# Side-chain substitutions in a minibinder against a Lysinibacillus immunity protein

The target was the Immunity MXAN-0049 protein domain-containing protein from Lysinibacillus, possibly just one domain of it.

Target sequence: MKYYRLVEFYKRDVYFYQDDEKNQVTSYDLESRVSSYSLESVYYKVDKLDKYVNKYDVLPSVGAPLISLKMKNFLEEIANNSCEFFSAVIVDEKGEMNTDFFALNILAVSDCFDEQNSEYDMTANDPKKIGRITSIYFNYQKLGQEHIYRMSIRPSMIVVSETFVEGYRKNKLKGLLFAKEGSRLRPEFLD

The site consisted mostly of loops, with some helix and strand, and mixed tyrosines with charged residues. The starting binder, a 63-residue helical miniprotein, engaged it mainly through its first two helices and their connecting loop.

Starting binder: SVKKLVPRLIRVAKMQIFDKETFEKAIKLIQKLAASKDPEEQERIKEQLLELDYEVFAPVILN

Computed backbone of the complex, before any changes:
Amino acid sequence: MKYYRLVEFYKRDVYFYQDDEKNQVTSYDLESRVSSYSLESVYYKVDKLDKYVNKYDVLPSVGAPLISLKMKNFLEEIANNSCEFFSAVIVDEKGEMNTDFFALNILAVSDCFDEQNSEYDMTANDPKKIGRITSIYFNYQKLGQEHIYRMSIRPSMIVVSETFVEGYRKNKLKGLLFAKEGSRLRPEFLD
Amino acid sequence: SVKKLVPRLIRVAKMQIFDKETFEKAIKLIQKLAASKDPEEQERIKEQLLELDYEVFAPVILN
């Protein structure tokens, strides 16, 4: 079964930022630390809430991914043991609030990065440490039991099964693209 | 354009920065850059990102 890397897609040039001042955990903690938490709500900031926000099932974020109820229900069906969810509160610069979204914390982790076939630099300071990654292939011996994983070498990078992609499309969810193995990780991602 | 640059900066930070303090400093600088309307301040913030992690941010800022 093929696997893909998740890429967030949103037509506007905005990001939803986990609010360091209002939350018990930081954006790093929910994006990269890979730990279970007990949180009542996760607060996010954005410059402006508009009427298009609720047309998406995944919003581009810093910190925990922001997902709709529809996306949460899909994840509960396909990845029940791999995810935890928290209520999200999004506040814009005018103080308007949106509470229709959830913060996603993916707990499944796989050492699925294929060092032999992937492209990357080593760090200048530590020749044993992988630096910038420019393309990703997967070690399939580390995949298959779950439909969604964090990559252990880069826990902010999310890998999903072909079954996940098919279910995502069948449910007509919006906000993600799926990168094939070997596709380049480019600095100019949106143009 | 700063608006087109910000999503690219966030993406490379999320993909390539593994140290918690460096990541959090980068995100604060990127948020400040996104909010800035002063070209001189924008250039200073870009320089601060380069000082923070040249290997990660140079391909985005300088290209």

All structures and effects reported here were computed, not measured. Each variant was made from the best design so far and compared with it.

## Ile10Phe and Lys14His

Predicted affinity for the Ile10Phe/Lys14His variant went down. In helix 1, Phe10 kept isoleucine's packing against target Tyr15, Tyr17 and Val62. His14, shorter than lysine and mostly uncharged, lost the salt bridges to target Glu8 and Glu31 and hydrogen bonds to Ser61 and Ser156. The binder also shifted, and both substitutions were dropped.

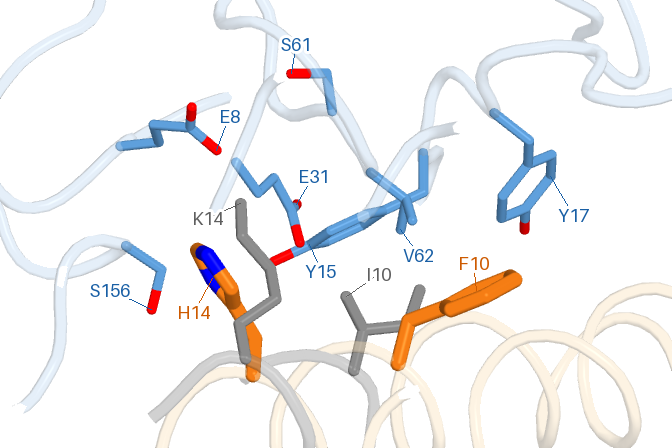
Ile10Phe and Lys14His near target Glu8, Tyr15, Tyr17 and Glu31, with old side chains gray, new ones orange and target residues blue. Throughout, dashed lines are the polar contacts of just the one model drawn; the text goes by what most predictions agree on, which may be fewer bonds.

## Ile10Phe and Ile30Thr

Together, Ile10Phe and Ile30Thr moved predicted binding in neither direction, and neither was kept. Phe10 again preserved the packing, while Thr30 in helix 2 gave up only a marginal contact with target Tyr17. This tolerance of phenylalanine pointed to Lys14His as the likelier cause of the previous loss.

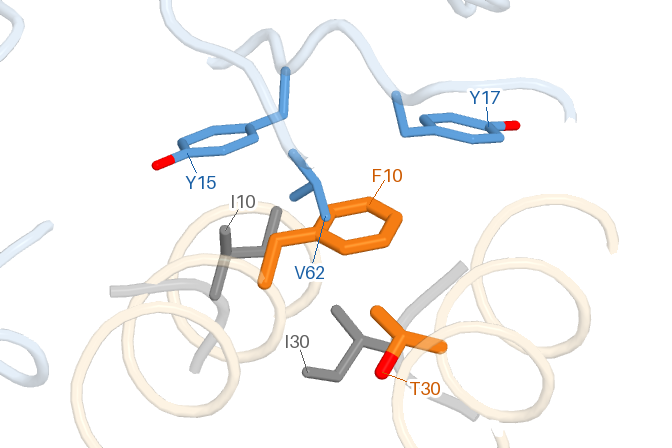
Ile10Phe and Ile30Thr with target Tyr15, Tyr17 and Val62.

## Phe18Gln

The computed consequence of Phe18Gln for complex formation was a gain. In the binder's connecting loop, phenylalanine had rested against target Lys129 and Arg154. Glutamine kept the backbone hydrogen bond to target Tyr28 and added hydrogen bonds to Arg154 and the Ile130 backbone. An amide apparently suited these polar surroundings better than a ring, and it was carried forward.

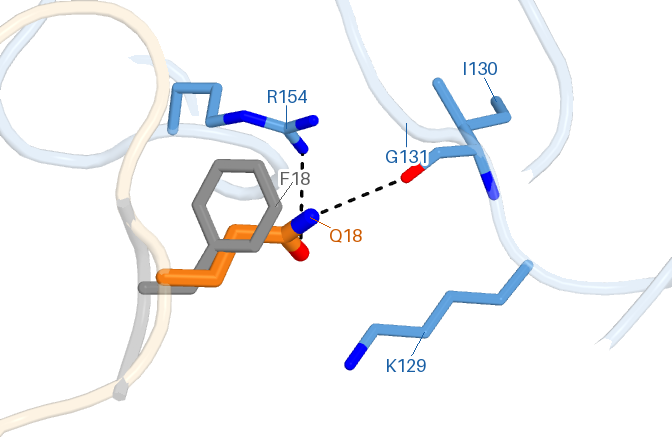
Phe18Gln beside target Lys129, Ile130 and Arg154.

## Gln16Tyr and Phe23Leu

Gln16Tyr with Phe23Leu made predicted binding far weaker. Tyr16 in helix 1 still lay against target Arg132 but lacked glutamine's hydrogen bond to the Ile133 backbone. In helix 2, Phe23 had packed against target Ser27, Tyr28 and Val62, whereas the smaller leucine only grazed Tyr28. Either change could have been responsible, and both were discarded.

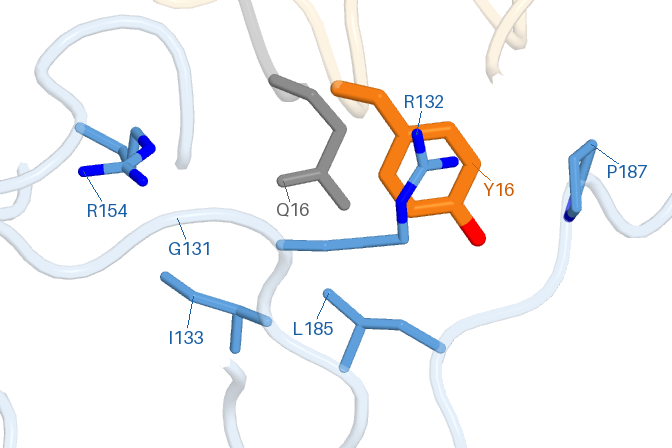
Gln16Tyr near target Arg132, Ile133 and Arg154.

## Ile27Val

Predicted affinity for the Ile27Val variant stayed about the same. Although one carbon smaller, valine in helix 2 still reached target Tyr17 and Val62, suggesting that either branched side chain served this hydrophobic patch. Ile27 remained.

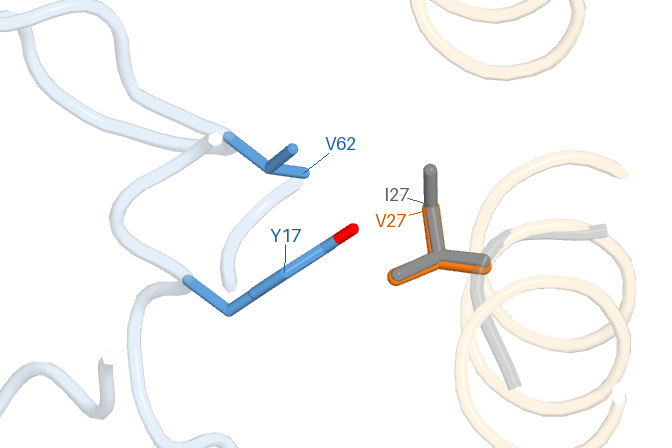
Ile27Val against target Tyr17 and Val62.

## Gln16Lys and Lys20Leu

With Gln16Lys and Lys20Leu, modelled binding moved sharply downward. The binder could not be placed reliably, so its new contacts were unknown. The pair put a positive charge where Gln16 had met target Arg132 and removed the helix 2 lysine that had paired with target Asp29. Both were plausible costs, and neither substitution was retained.

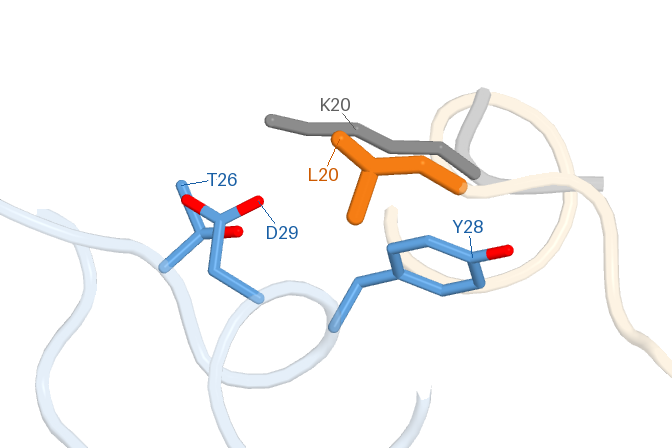
Lys20Leu, overlaid on the earlier design's pose, near target Thr26, Tyr28 and Asp29.

## Gln16Lys and Gln31Val

For Gln16Lys with Gln31Val, the predicted result was a large loss in complex formation. Val31 in helix 2 packed against target Tyr17 as glutamine had, but Lys16 made no lasting contact. Repulsion from target Arg132 was a reasonable suspect, although Lys16 was never tested alone. The pair was set aside.

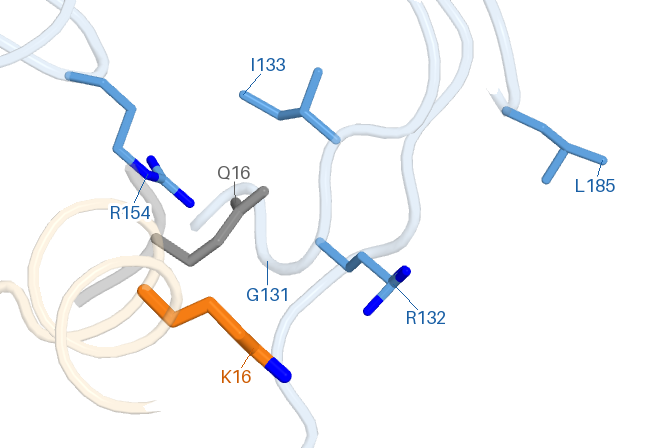
Gln16Lys near target Arg132, Ile133 and Arg154.

## Gln16Asp

Gln16Asp made predicted binding stronger. Aspartate gave up the hydrogen bond to the target's Ile133 backbone, stayed against Arg132 and formed a salt bridge with Arg186. Negative charge seemed to complement this arginine-rich region, consistent with the lysine results. This variant became the best design so far.

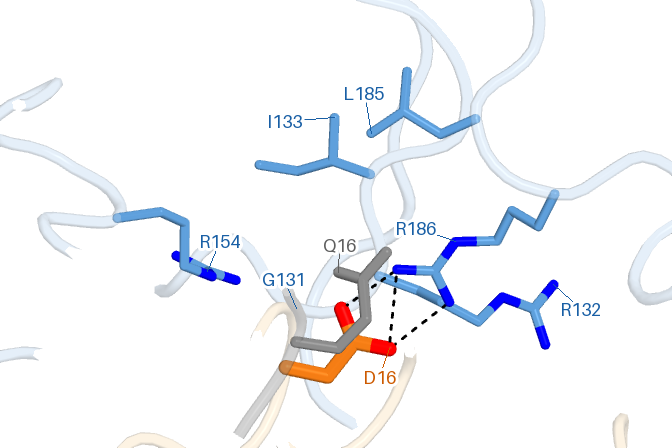
Gln16Asp with target Arg132, Ile133 and Arg186.

## Val12Ala

Predicted affinity for the Val12Ala variant was essentially unchanged. Valine in helix 1 had only brushed target Arg186, so little was evidently at stake when alanine lost that contact. The substitution was not adopted here.

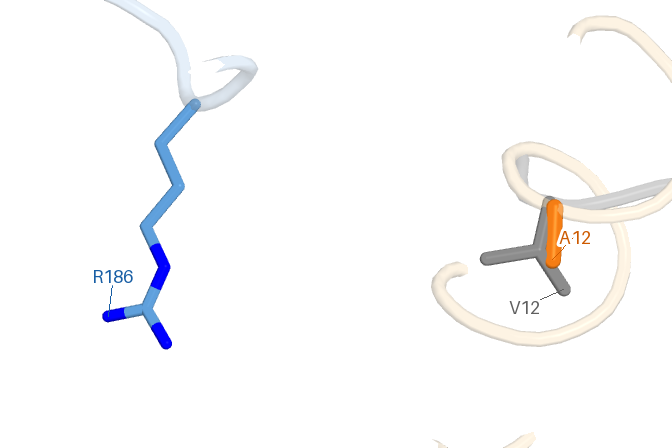
Val12Ala near target Arg186.

## Glu24Asp

Glu24Asp shifted computed binding neither up nor down. Both acids at this helix 2 position hydrogen-bonded to target Thr26, and both sat near the like charge of target Asp20. Aspartate traded packing against target Tyr28 for a hydrogen bond to its backbone, apparently an even exchange. Glu24 stayed.

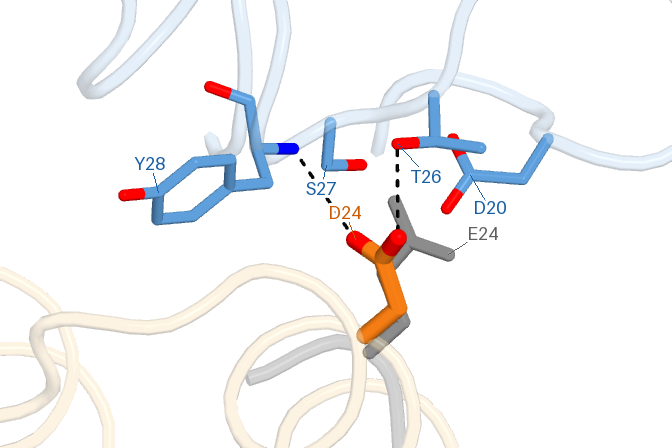
Glu24Asp among target Asp20, Thr26 and Tyr28.

## Asp16Gln and Ile27Tyr

The modelled effect of Asp16Gln with Ile27Tyr on complex formation was a large loss. Restoring Gln16 recovered the hydrogen bond to target Ile133 but sacrificed the Arg186 salt bridge. Tyr27 reached beyond isoleucine's patch to target Asp20, Ser27 and the Gln18 backbone. These extra contacts did not rescue the variant, though tyrosine's own effect could not be separated from the reversion. Neither was kept.

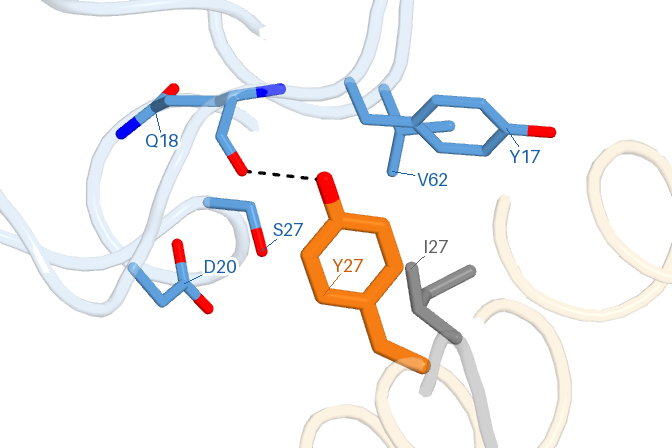
Ile27Tyr near target Tyr17, Gln18, Asp20, Ser27 and Val62.

## Pro7Val and Val12Ala

Pro7Val with Val12Ala made predicted binding stronger, and both were carried forward. In helix 1, proline had packed against target Tyr15, while valine also reached Asp13. Ala12 just skimmed target Arg184. Binder Lys4 gained a salt bridge to target Asp13, and binder Asp16 exchanged its Arg186 bridge for a hydrogen bond to the Ile133 backbone. Since Val12Ala alone had been neutral, Pro7Val probably drove the gain, perhaps by freeing the helix from proline's constraint.

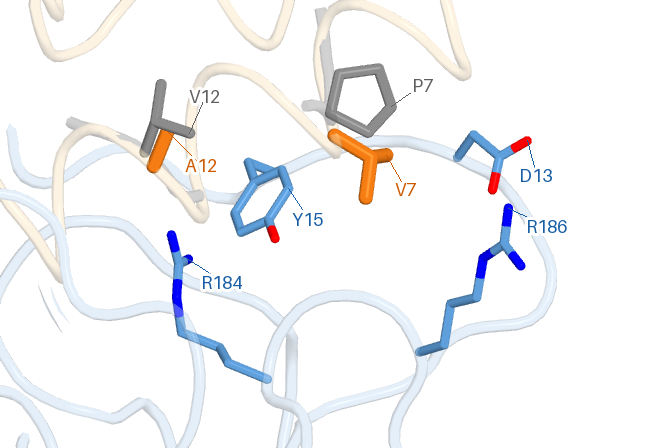
Pro7Val and Val12Ala with target Asp13, Tyr15, Arg184 and Arg186.

## Phe23Val and Glu24Tyr

Predicted affinity for the Phe23Val/Glu24Tyr variant fell steeply. Valine lost phenylalanine's packing against target Ser27, Tyr28 and Val62. Tyr24 lost glutamate's hydrogen bond to target Thr26 and only grazed Asp20. Helix 2 thus seemed to lose its grip at neighboring positions, and both substitutions were rejected.

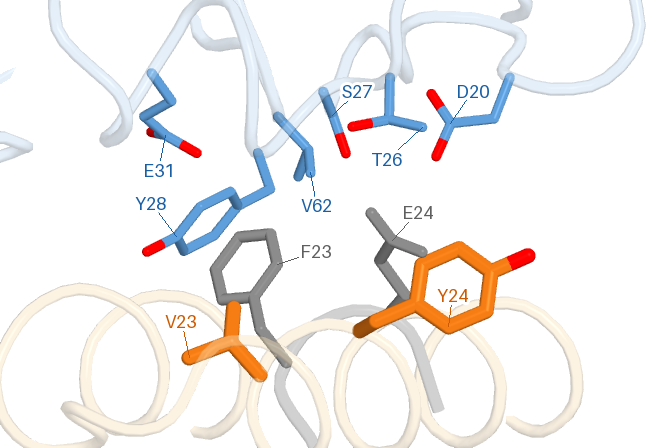
Phe23Val and Glu24Tyr near target Asp20, Thr26, Tyr28 and Val62.

## Ile17Glu

Ile17Glu sent modelled binding far downward and was dropped. Isoleucine in the connecting loop had scarcely met target Tyr28, whereas glutamate formed a salt bridge with target Arg154. However, binder Lys4, Met15 and Asp16 each lost a contact. The local contacts did not explain the result; isoleucine may have supported the binder's own fold.

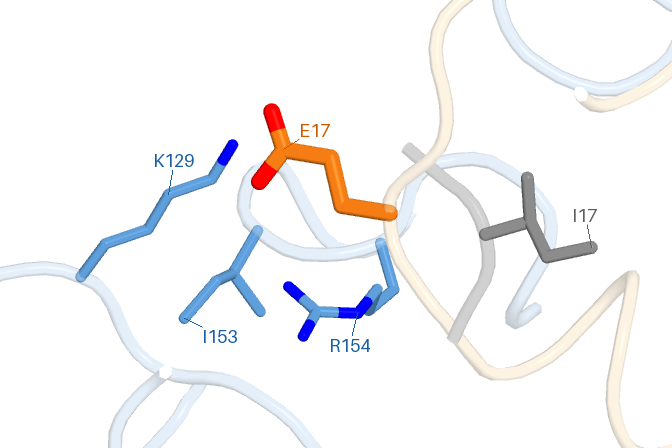
Ile17Glu beside target Lys129, Ile153 and Arg154.

## Met15Tyr and Asp19Ser

Met15Tyr with Asp19Ser made no real difference to predicted complex formation. In helix 1, tyrosine kept methionine's backbone hydrogen bond to target Arg154 and its packing against Met157 and Arg184, suggesting room for either large side chain. Loop position 19 stayed at the fringe of target Tyr28. Neither change was adopted.

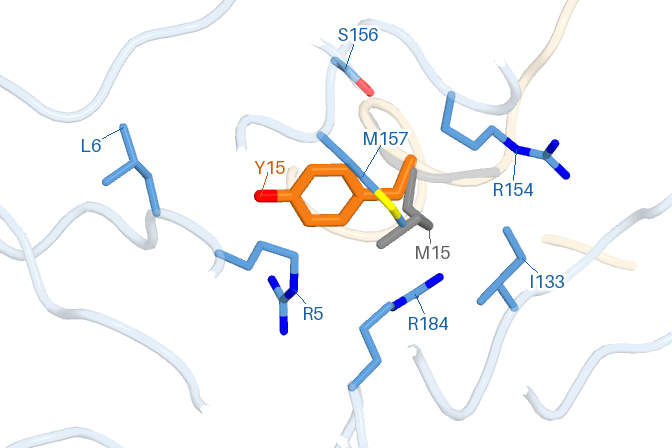
Met15Tyr with target Arg154, Ser156, Met157 and Arg184.

## Asp19Ser

Asp19Ser alone left predicted binding about as strong as before. Aspartate and serine both made only glancing contact with target Tyr28, so the charge appeared dispensable. Asp19 was retained.

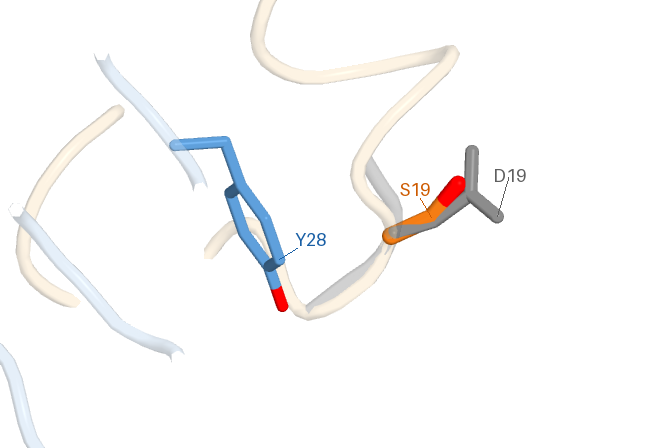
Asp19Ser near target Tyr28.

## Phe23Ile and Ile30Trp

Predicted affinity for the Phe23Ile/Ile30Trp variant dropped sharply. Ile23 lost the ring's packing against target Ser27, Tyr28 and Val62, Trp30 found no stable partner, and the binder shifted. The pair was discarded. Every replacement of Phe23 had accompanied a large loss, which implicated the ring, although each came with another substitution.

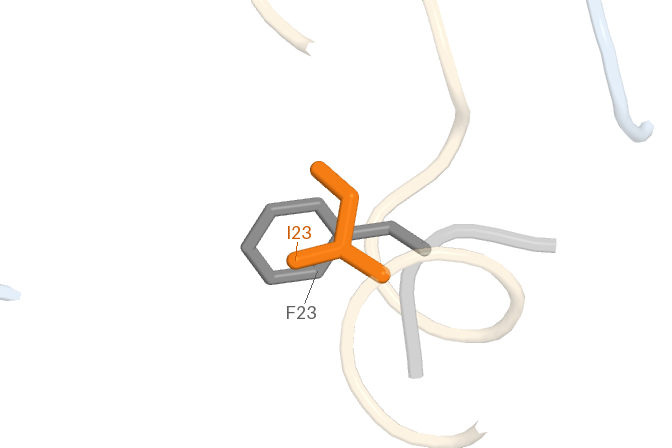
Phe23Ile, with the old binder overlaid on the new pose and no target residue close enough to draw.

## The resulting design

The best design overall carried Pro7Val, Val12Ala, Gln16Asp and Phe18Gln. It was predicted to bind far better than the starting design, with a confidently modelled interface.

Final binder: SVKKLVVRLIRAAKMDIQDKETFEKAIKLIQKLAASKDPEEQERIKEQLLELDYEVFAPVILN

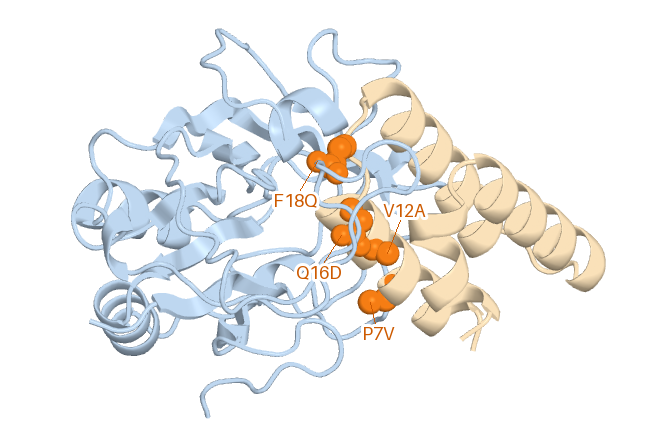
The final complex, with the target pale blue, the binder pale orange and side chains that differ from the start as orange spheres.

## What this target wants from a binder

The predictions favored hydrophobic side chains against target Tyr15, Tyr17 and Val62: isoleucine or phenylalanine at binder position 10, isoleucine or valine at 27, and probably valine over proline at 7. They also favored keeping Phe23 against target Tyr28 and Val62, while position 15 accepted methionine or tyrosine.

Around that packing, they favored matched polar groups. Binder Lys14 paired with target Glu8 and Glu31, Lys20 with target Asp29, and Asp16 with target Arg184 in the final model. Binder Gln18 hydrogen-bonded to target Ile130 and Arg154, and either acid at 24 served target Thr26. Positions 12 and 19 tolerated smaller residues.

The predictions argued against glutamate at 17 and, from paired substitutions only, against histidine at 14, lysine at 16 and smaller aliphatic residues at 23. A new salt bridge or a wider contact area did not by itself ensure better predicted binding.